The target was a DUF6916 family protein from an uncultured Litoreibacter species, possibly a single domain of it: MFDFEPDHFEQIIGQQVLVSDGQNQLTLIVEDVKIRDKGPATSSLGAPATPSGFRQSFSVGLRGPVDPILPDRVCQMELPRFGVHELFISPYSADDAGTYYEIVFA

The starting binder was a nanobody, numbered sequentially here: QVQLVESGGGLVQAGGSLRLSCAASGIIISDYIMAWYRQDPGKQRALVARIFKNGKTYYDDSVKGRFTISRDNAKNTVHLQMNSLKPEDTAVYYCNARERGFAGNYWGQGTQVTVSS

Modelled complex:
């Protein structure tokens, strides 16, 4: 697995990520990166966080269309500059303008 | 201490209904993303329904139109109304409360739902 760090995603803020869960294909936009102290290696949705060698845990926020909403699962994600990776993604918010997702690295 | 306590599970015939409740303490549920998950024997937990802070809801396709998630902020309780139950809905159902990222992520003990044919 590629060892992601916050600056990898910071470099692509505002850029498009292509996401597939085998049934849906979406374009998401990277919106932010949030860094936190390392805690337990659990995701906020009960599935494991993506493993990371980085000294702190971090999360990446992404914005997508209102529909479809991707379920909590590992998706194939094509990242600008960094290629295709399988990452666990989950929605954390939704409104009339879009659905908002996160990837949690721990 | 945060606790989520599920209730309302049981045995029901196909076509029947159940109402699950999740009573929360130690958090204010309006500050959290609330969800119901279910787990079949030998499988990972799967998202069934979610209610976001602003009240918008999400449902897995297999339950859409049959299940309704709701919350009662005054009683600090989340519900899952389960109608037109099918044998494939048989599972342990878990209440989940989380914030974005690594802040709180809490689970209840689970409540068994068994749907007989």
């Amino acid at each position: 697995m590629f060892d992601f760090e916050p600056d990898h995603f910071e470099q692509i803020i505002g850029q498009q990520v292509l996401v597939s869960d085998g049934q849906n294909q979406l374009t998401l936009i990277v919106e932010d990166v949030k860094i936190r102290d390392k805690g337990p290696a659990t995701s906020s949705l009960g599935a494991p966080a993506t493993p990371s060698g980085f000294r702190q845990s971090f999360s990446v926020g992404l914005r997508g269309p209102v529909d479809p909403i991707l379920p909590d699962r590992v998706c194939q994600m094509e990242l600008p500059r960094f290629g295709v990776h399988e990452l666990f993604i989950s929605p954390y918010s939704a409104d009339d303008a879009g659905t908002y997702y996160e990837i949690v690295f721990a | 201490q945060v606790q989520l306590v599920e209730s309302g599970g049981g045995l029901v015939q196909a076509g029947g209904s159940l109402r699950l409740s999740c009573a929360a303490s130690g958090i204010i549920i309006s500050d959290y993303i609330m969800a119901w998950y279910r787990q079949d024997p030998g499988k990972q937990r799967a998202l069934v329904a979610r209610i976001f802070k602003n009240g918008k809801t999400y449902y897995d396709d297999s339950v859409k139109g049959r299940f309704t998630i709701s919350r009662d902020n005054a009683k600090n309780t989340v519900h899952l109304q389960m109608n037109s139950l099918k044998p494939e809905d048989t599972a342990v159902y878990y209440c989940n409360a989380r914030e974005r990222g690594f802040a709180g992520n809490y689970w209840g003990q689970g409540t068994q739902v068994t749907v007989s044919s």

All structures and binding effects described here were predicted by computation, and none was measured.

## Mutant 1: Asn105Ser

We began in the binder's CDR3, where Asn105 had no lasting contact with the target. With serine there, predicted binding was improved, and this became the baseline. Ser105 made no lasting contact either, while the binder shifted and its Phe102 left target Val104. The contacts did not explain the gain.

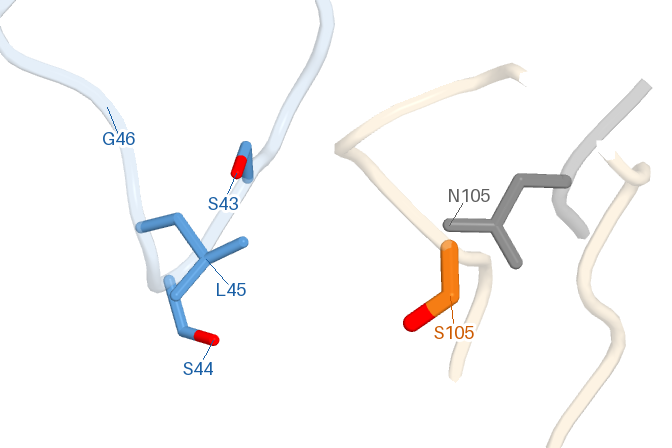
Asn105Ser is shown with target Ser43 to Gly46, with the old side chain gray, the new one orange and target residues blue. Only one of the repeated predictions is pictured each time, with dashes for its possible hydrogen bonds; some don't hold up in repeat predictions, and the text doesn't count them.

## Mutant 2: Phe52Gly + Tyr58Ile + Ala103Gln

In CDR2, Phe52 lay against the target strand from Pro91 to Ala94, and Tyr58 against target Ile69. Ala103 in CDR3 only brushed the surface. The mutant ranked far worse and was dropped. Ile58 reached target Pro91 and Gln103 met target Val104, but Gly52 merely grazed target Tyr92. Removing a side chain from that strand plausibly cost more than the new contacts repaid.

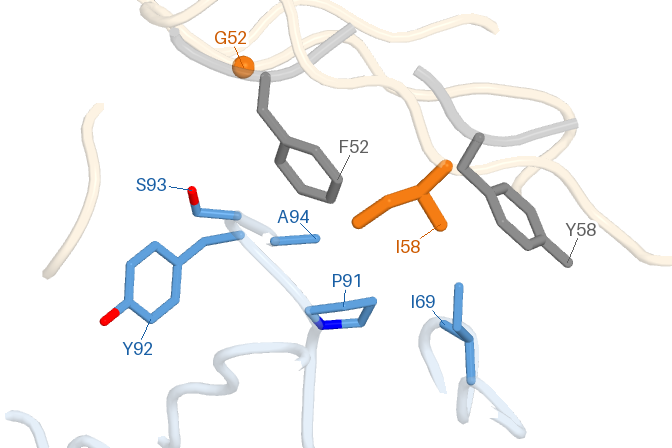
Phe52Gly and Tyr58Ile are shown with target Ile69 and Pro91 to Ala94.

## Mutant 3: Arg50Lys + Tyr58Met

Arg50 in CDR2 formed a salt bridge with target Asp72, and Tyr58 rested on target Ile69. This pair was predicted to be advantageous and became the baseline. Lys50 kept the bridge and hydrogen-bonded to the backbone of target Pro91, a bond the binder's Arg98 gave up. Met58 covered both Ile69 and Pro91 of the target. The shorter cation or the flexible hydrophobic chain may have fitted better.

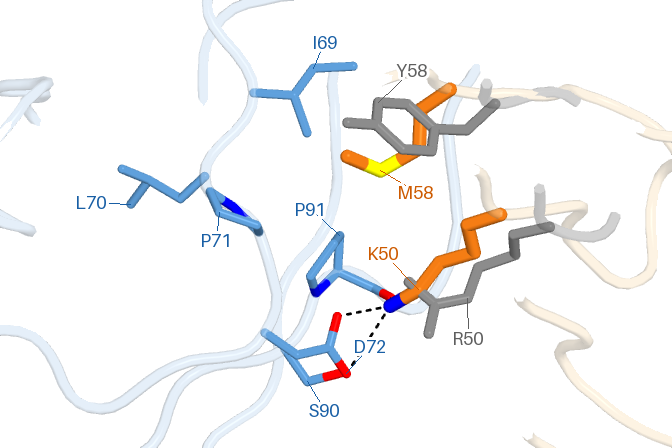
Arg50Lys and Tyr58Met are shown with target Ile69 to Asp72, Ser90 and Pro91.

## Mutant 4: Phe52Tyr + Phe102Tyr

Each ring received a hydroxyl: Phe52 on target Pro91 to Ala94, and Phe102 in CDR3 on target Arg36. Predicted binding was essentially unchanged, so the baseline stayed. Both tyrosines kept the old contacts, although Met58 lost target Pro91. The hydroxyls apparently found nothing useful to do.

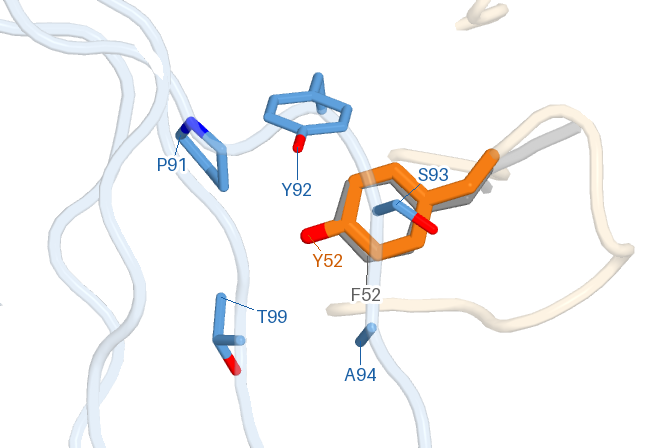
Phe52Tyr is shown with target Pro91 to Ala94 and Thr99.

## Mutant 5: Ile29Val + Lys56Arg + Gly104Asp

Lys56 in CDR2 paired with target Asp96. Ile29 in CDR1 had no stable contact, and Gly104 in CDR3 skimmed target Ser44. The mutant ranked better, and all three mutations were carried forward. Arg56 kept the salt bridge and also leaned on target Asp95, while Val29 and Asp104 held no steady contacts. Arginine's broader charged group may have helped, though it was not tested alone.

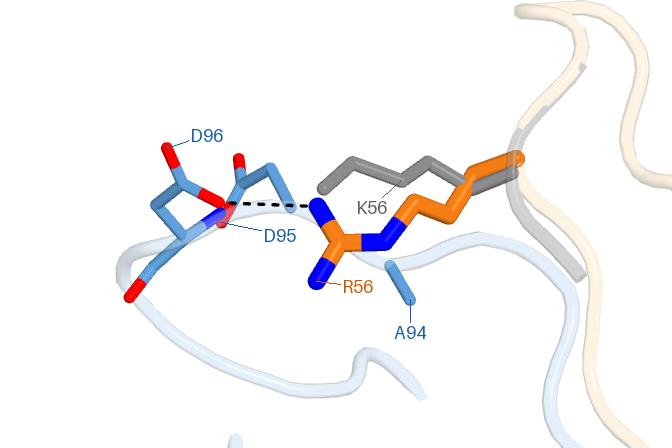
Lys56Arg is shown with target Ala94, Asp95 and Asp96.

## Mutant 6: Asn54Ile + Arg56Ile + Arg100Leu

Asn54 in CDR2 hydrogen-bonded to the backbone of target Ala94, and Arg56 paired with target Asp96. Arg100 in CDR3 bridged target Asp32 and Glu102 and bonded to target Tyr92. Predicted binding was sharply reduced, and we kept the baseline. No reliable bound structure emerged. Hydrocarbon side chains can make none of these polar interactions, which probably mattered on such an acidic surface.

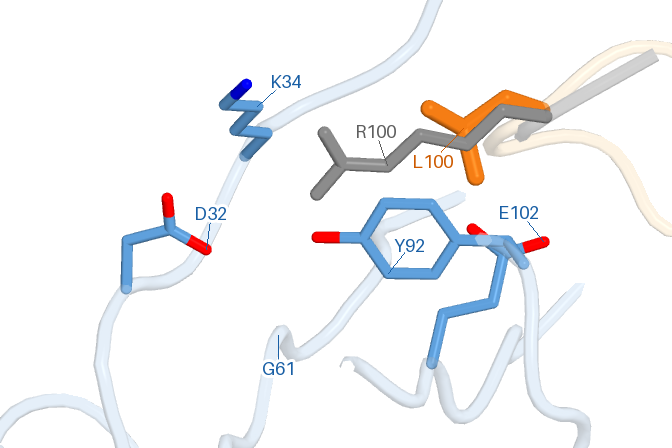
Arg100Leu is shown with target Asp32, Lys34, Gly61, Tyr92 and Glu102.

## Mutant 7: Phe52Leu + Phe102Trp

Phe52 covered target Pro91 to Ala94, and Phe102 lay on target Arg36. Shrinking one and enlarging the other was predicted to be very damaging, and neither was kept. Leu52 lost target Ala94, while Trp102 added target Val104. Elsewhere, Tyr37 lost its bond to target Asp72, and Arg56 traded target Asp96 for Asp67. That rearrangement may have been costly, but no single cause stood out.

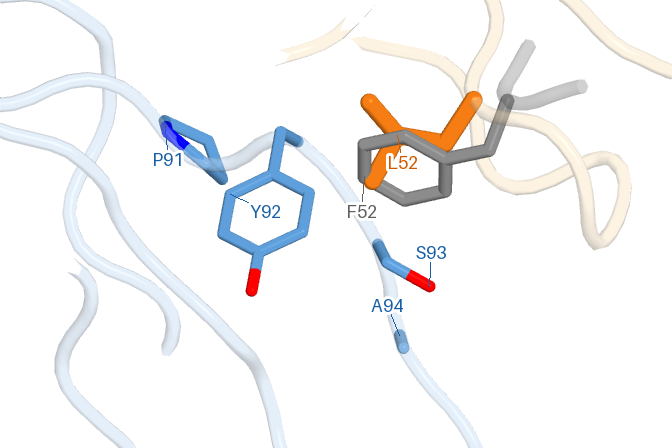
Phe52Leu is shown with target Pro91 to Ala94.

## Mutant 8: Lys50His + Phe52Trp + Arg56Leu

Lys50 bound target Asp72, Ser90 and the Pro91 backbone. Phe52 sat on the adjoining strand, and Arg56 paired with target Asp96. This mutant ranked much worse and was discarded. Trp52 preserved the ring's contacts, but His50 hardly reached the target and Leu56 only rested on target Ala94. Losing two salt bridges was the likeliest explanation.

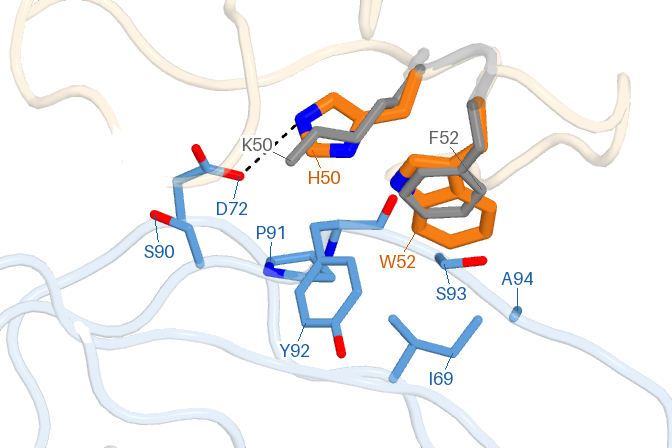
Phe52Trp and Lys50His are shown with target Ile69, Asp72 and Ser90 to Ala94.

## Mutant 9: Glu99Leu + Ala103Pro

In CDR3, Glu99 lightly touched target Glu102, and Ala103 grazed target Val104 and Ala106. The pair was predicted to be tolerated, without displacing the baseline. Leu99 met target Ala49, Pro103 settled on target Gln56, Val104 and Ala106, and CDR1 picked up target Ser43 to Leu45. These extra peripheral contacts seemingly brought no net benefit.

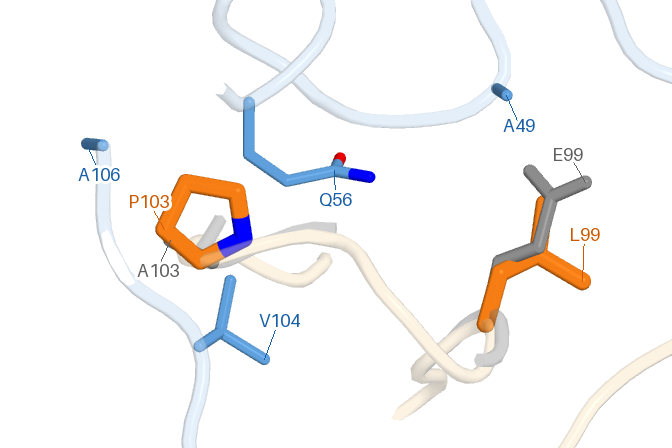
Ala103Pro and Glu99Leu are shown with target Ala49, Gln56, Val104 and Ala106, the old binder overlaid on the new pose.

## Mutant 10: Asn54Leu + Arg98Asn

Asn54 bonded to the backbone of target Ala94, while Arg98 in CDR3 hovered near target Asp72, Phe88, Ser90 and Glu102. Predicted binding was greatly reduced, so the baseline stood. Leu54 could not make the hydrogen bond, and Asn98 had no steady partner. The binder shifted, and Lys50 lost target Ser90. Either the missing bond or the missing charge near two acids could have been responsible.

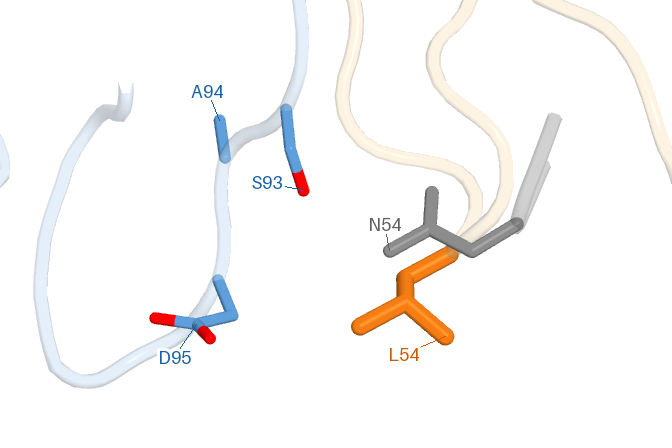
Asn54Leu is shown with target Ser93, Ala94 and Asp95.

## Mutant 11: Phe52Val + Asn54Ser + Gly101Arg

Phe52 spanned target Pro91 to Ala94, and Asn54 bonded to the Ala94 backbone. Gly101 in CDR3 held target Glu102 through its own backbone. Predicted binding was improved, making this the new baseline.

Val52 still touched target Tyr92 and Ser93, and Ser54 kept the backbone bond. Arg101 formed a salt bridge with target Asp32, hydrogen-bonded to target Ser59, and lay along target Lys34, Tyr92 and Glu102. As the binder shifted, its framework Asp61 paired with target Arg73, while Arg56 let go of target Asp96. Filling the space beside glycine with a long cation was a plausible source of the gain, although three mutations arrived together.

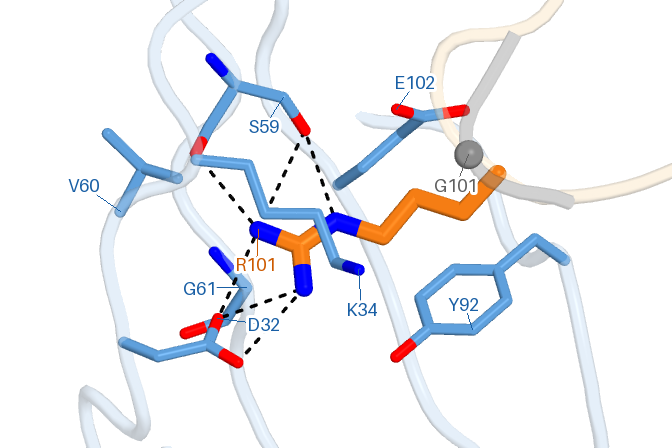
Gly101Arg is shown with target Asp32, Lys34, Ser59 to Gly61, Tyr92 and Glu102, the old binder overlaid on the new pose.

## Mutant 12: Tyr59Ser + Arg101Val

Tyr59 in CDR2 only brushed target Pro71, whereas Arg101 engaged target Asp32, Ser59 and their neighbors. The mutant ranked far worse and was set aside. It had no dependable docked structure. Valine lacks arginine's reach and charge, which suggested position 101 as the larger loss.

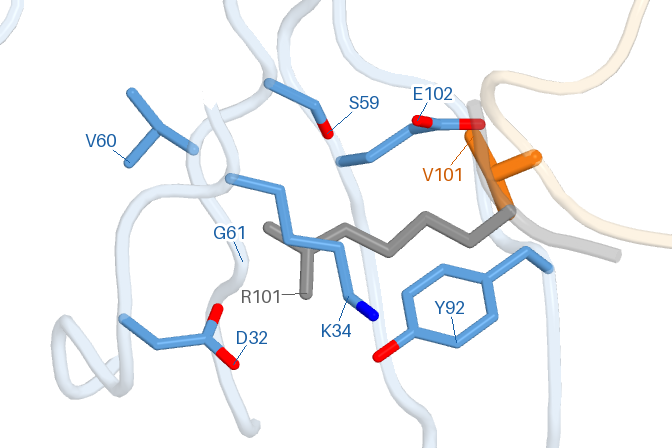
Arg101Val is overlaid on the baseline's pose with target Asp32, Lys34, Ser59 to Gly61, Tyr92 and Glu102.

## Mutant 13: Ile33Val + Val52Ser + Phe102Met

Ile33 in CDR1 and Val52 both pressed on target Tyr92. Phe102 now nestled among target Lys34, Arg36, Ser57 to Ser59 and Val104. The combination was predicted to be severely damaging and was rejected. Its placement was uncertain, but weakening two hydrophobic contact sites at once offered a reasonable explanation.

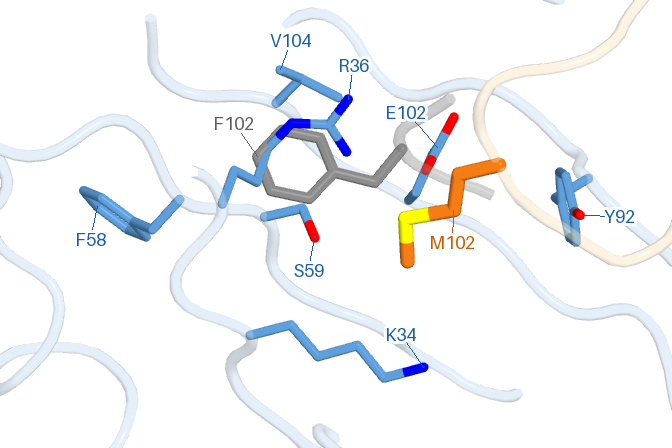
Phe102Met is shown with target Lys34, Arg36, Phe58, Ser59, Tyr92, Glu102 and Val104.

## Mutant 14: Lys50Arg + Arg56Lys + Arg101Gly

These mutations restored three starting residues. Lys50 had held target Asp72, Ser90 and Pro91, Arg56 had rested on target Ile69 and Ala94, and Arg101 had engaged target Asp32 and Ser59. Predicted binding was strongly reduced, and the baseline remained. Arg50 kept only its salt bridge, Lys56 touched only target Ala94, and Gly101 offered just backbone bonds. Arg100 took over target Asp32, apparently without compensating, and Ser54 lost its bond as the binder moved.

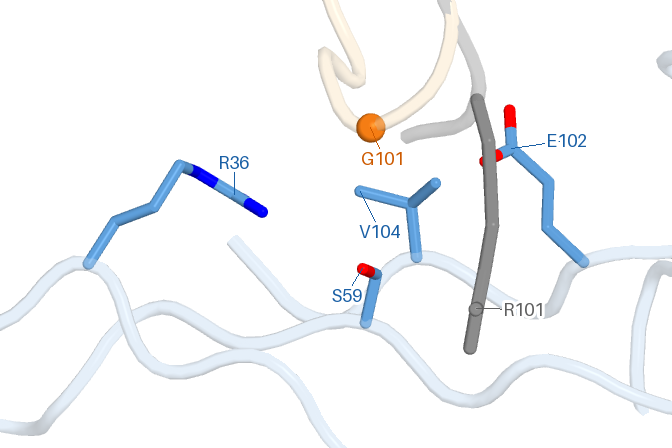
Arg101Gly is shown with target Arg36, Ser59, Glu102 and Val104, the old binder overlaid on the new pose.

## Mutant 15: Tyr59Arg + Arg101Val + Phe102Tyr

Tyr59 skimmed target Pro71, Arg101 paired with target Asp32, and Phe102 lay between target Arg36 and Val104. This mutant ranked much worse and was not retained. No trustworthy complex was obtained. Tyr102 had been tolerated in an earlier pose, so suspicion fell on Val101, though position 59 had changed in both mutants carrying it.

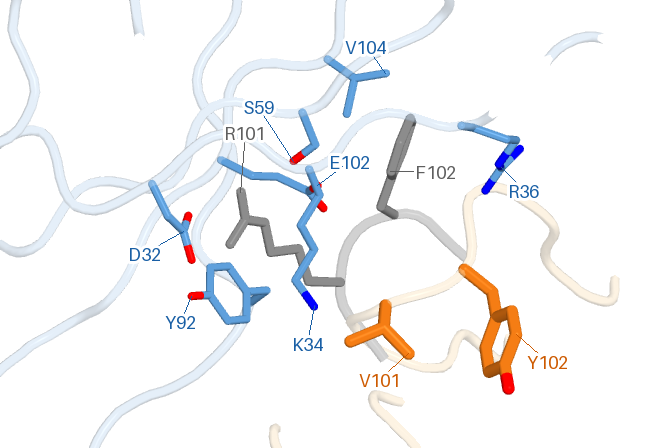
Arg101Val and Phe102Tyr are overlaid on the baseline's pose with target Asp32, Lys34, Arg36, Ser59, Tyr92, Glu102 and Val104.

## Mutant 16: Lys50Met + Phe102Gln

Lys50 supplied the charge opposite target Asp72, and Phe102 covered the patch around target Phe58 and Val104. The pair was predicted to be highly damaging, leaving the baseline in place. Met50 barely reached target Pro91. Gln102 hydrogen-bonded to target Ser57 and Ser59 but lost target Lys34, Phe58 and Val104. The new bonds probably could not replace a salt bridge and a broad ring contact.

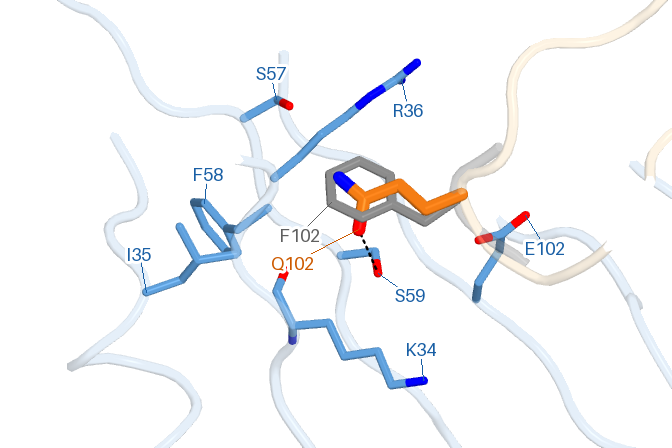
Phe102Gln is shown with target Lys34 to Arg36, Ser57 to Ser59 and Glu102.

## Mutant 17: Arg98Ile

Arg98 formed a salt bridge with target Glu102 in this baseline. With isoleucine, predicted binding was greatly reduced, and arginine stayed. Ile98 made no lasting contact, and Arg101 paired with target Glu102 instead. This lone mutation showed that Arg98 mattered in the model, most likely through its charge and reach.

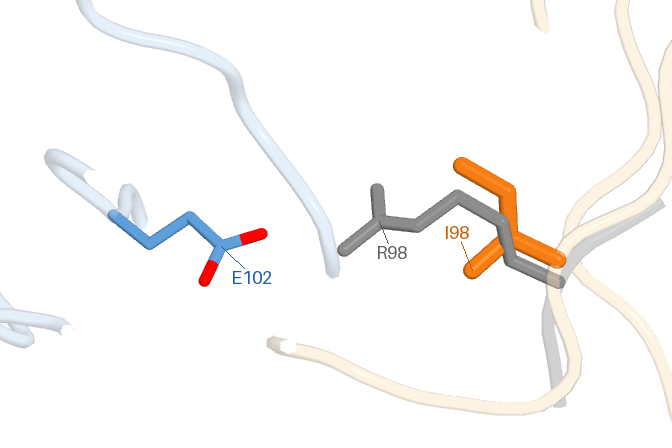
Arg98Ile is shown with target Glu102.

## Mutant 18: Val52Arg + Tyr59Asp + Arg101His

Val52 touched target Tyr92 and Ser93, Tyr59 grazed target Pro71, and Arg101 reached target Asp32 and Ser59. The mutant ranked far worse and was dropped. Its bound position was unresolved. Histidine, shorter and mostly neutral, was an unlikely substitute for Arg101, and Arg52 put a charge at a hydrophobic contact.

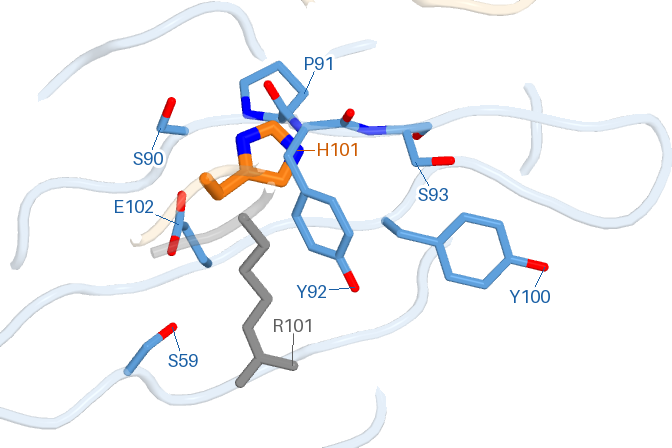
Arg101His is overlaid on the baseline's pose with target Ser59, Ser90 to Ser93, Tyr100 and Glu102.

## The final design

Mutant 11 was the best design, ranking far better than the start, with a confidently predicted interface. It carried Ile29Val + Arg50Lys + Phe52Val + Asn54Ser + Lys56Arg + Tyr58Met + Gly101Arg + Gly104Asp + Asn105Ser.

Its sequence was: QVQLVESGGGLVQAGGSLRLSCAASGIIVSDYIMAWYRQDPGKQRALVAKIVKSGRTMYDDSVKGRFTISRDNAKNTVHLQMNSLKPEDTAVYYCNARERRFADSYWGQGTQVTVSS

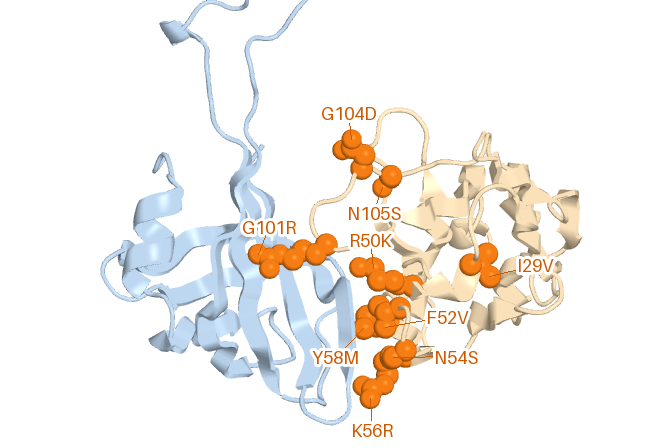
The whole final complex is shown with the target pale blue, the binder pale orange and the side chains that differ from the start as orange spheres.

## What the target wanted

The predictions favored long cations facing three target acids: Lys50 at Asp72, Arg98 at Glu102 and Arg101 at Asp32. In return, the binder's Asp61 and Asp104 paired with target Arg73 and Arg36.

Between these charges, they favored hydrophobic contact: Ile33 and Val52 on target Tyr92, Met58 on target Ile69 and Pro91, and a phenyl ring at binder position 102 between target Arg36 and Val104. Position 52 did not need to be aromatic. At position 54, serine or asparagine could bond to the backbone of target Ala94.

The changes to avoid were removing the positive charge at binder positions 50, 98 or 101, putting hydrocarbon at 54, and using glycine or a polar residue at 52. Among these, only position 98 was tested alone, so the rest remained inferences from combined mutations.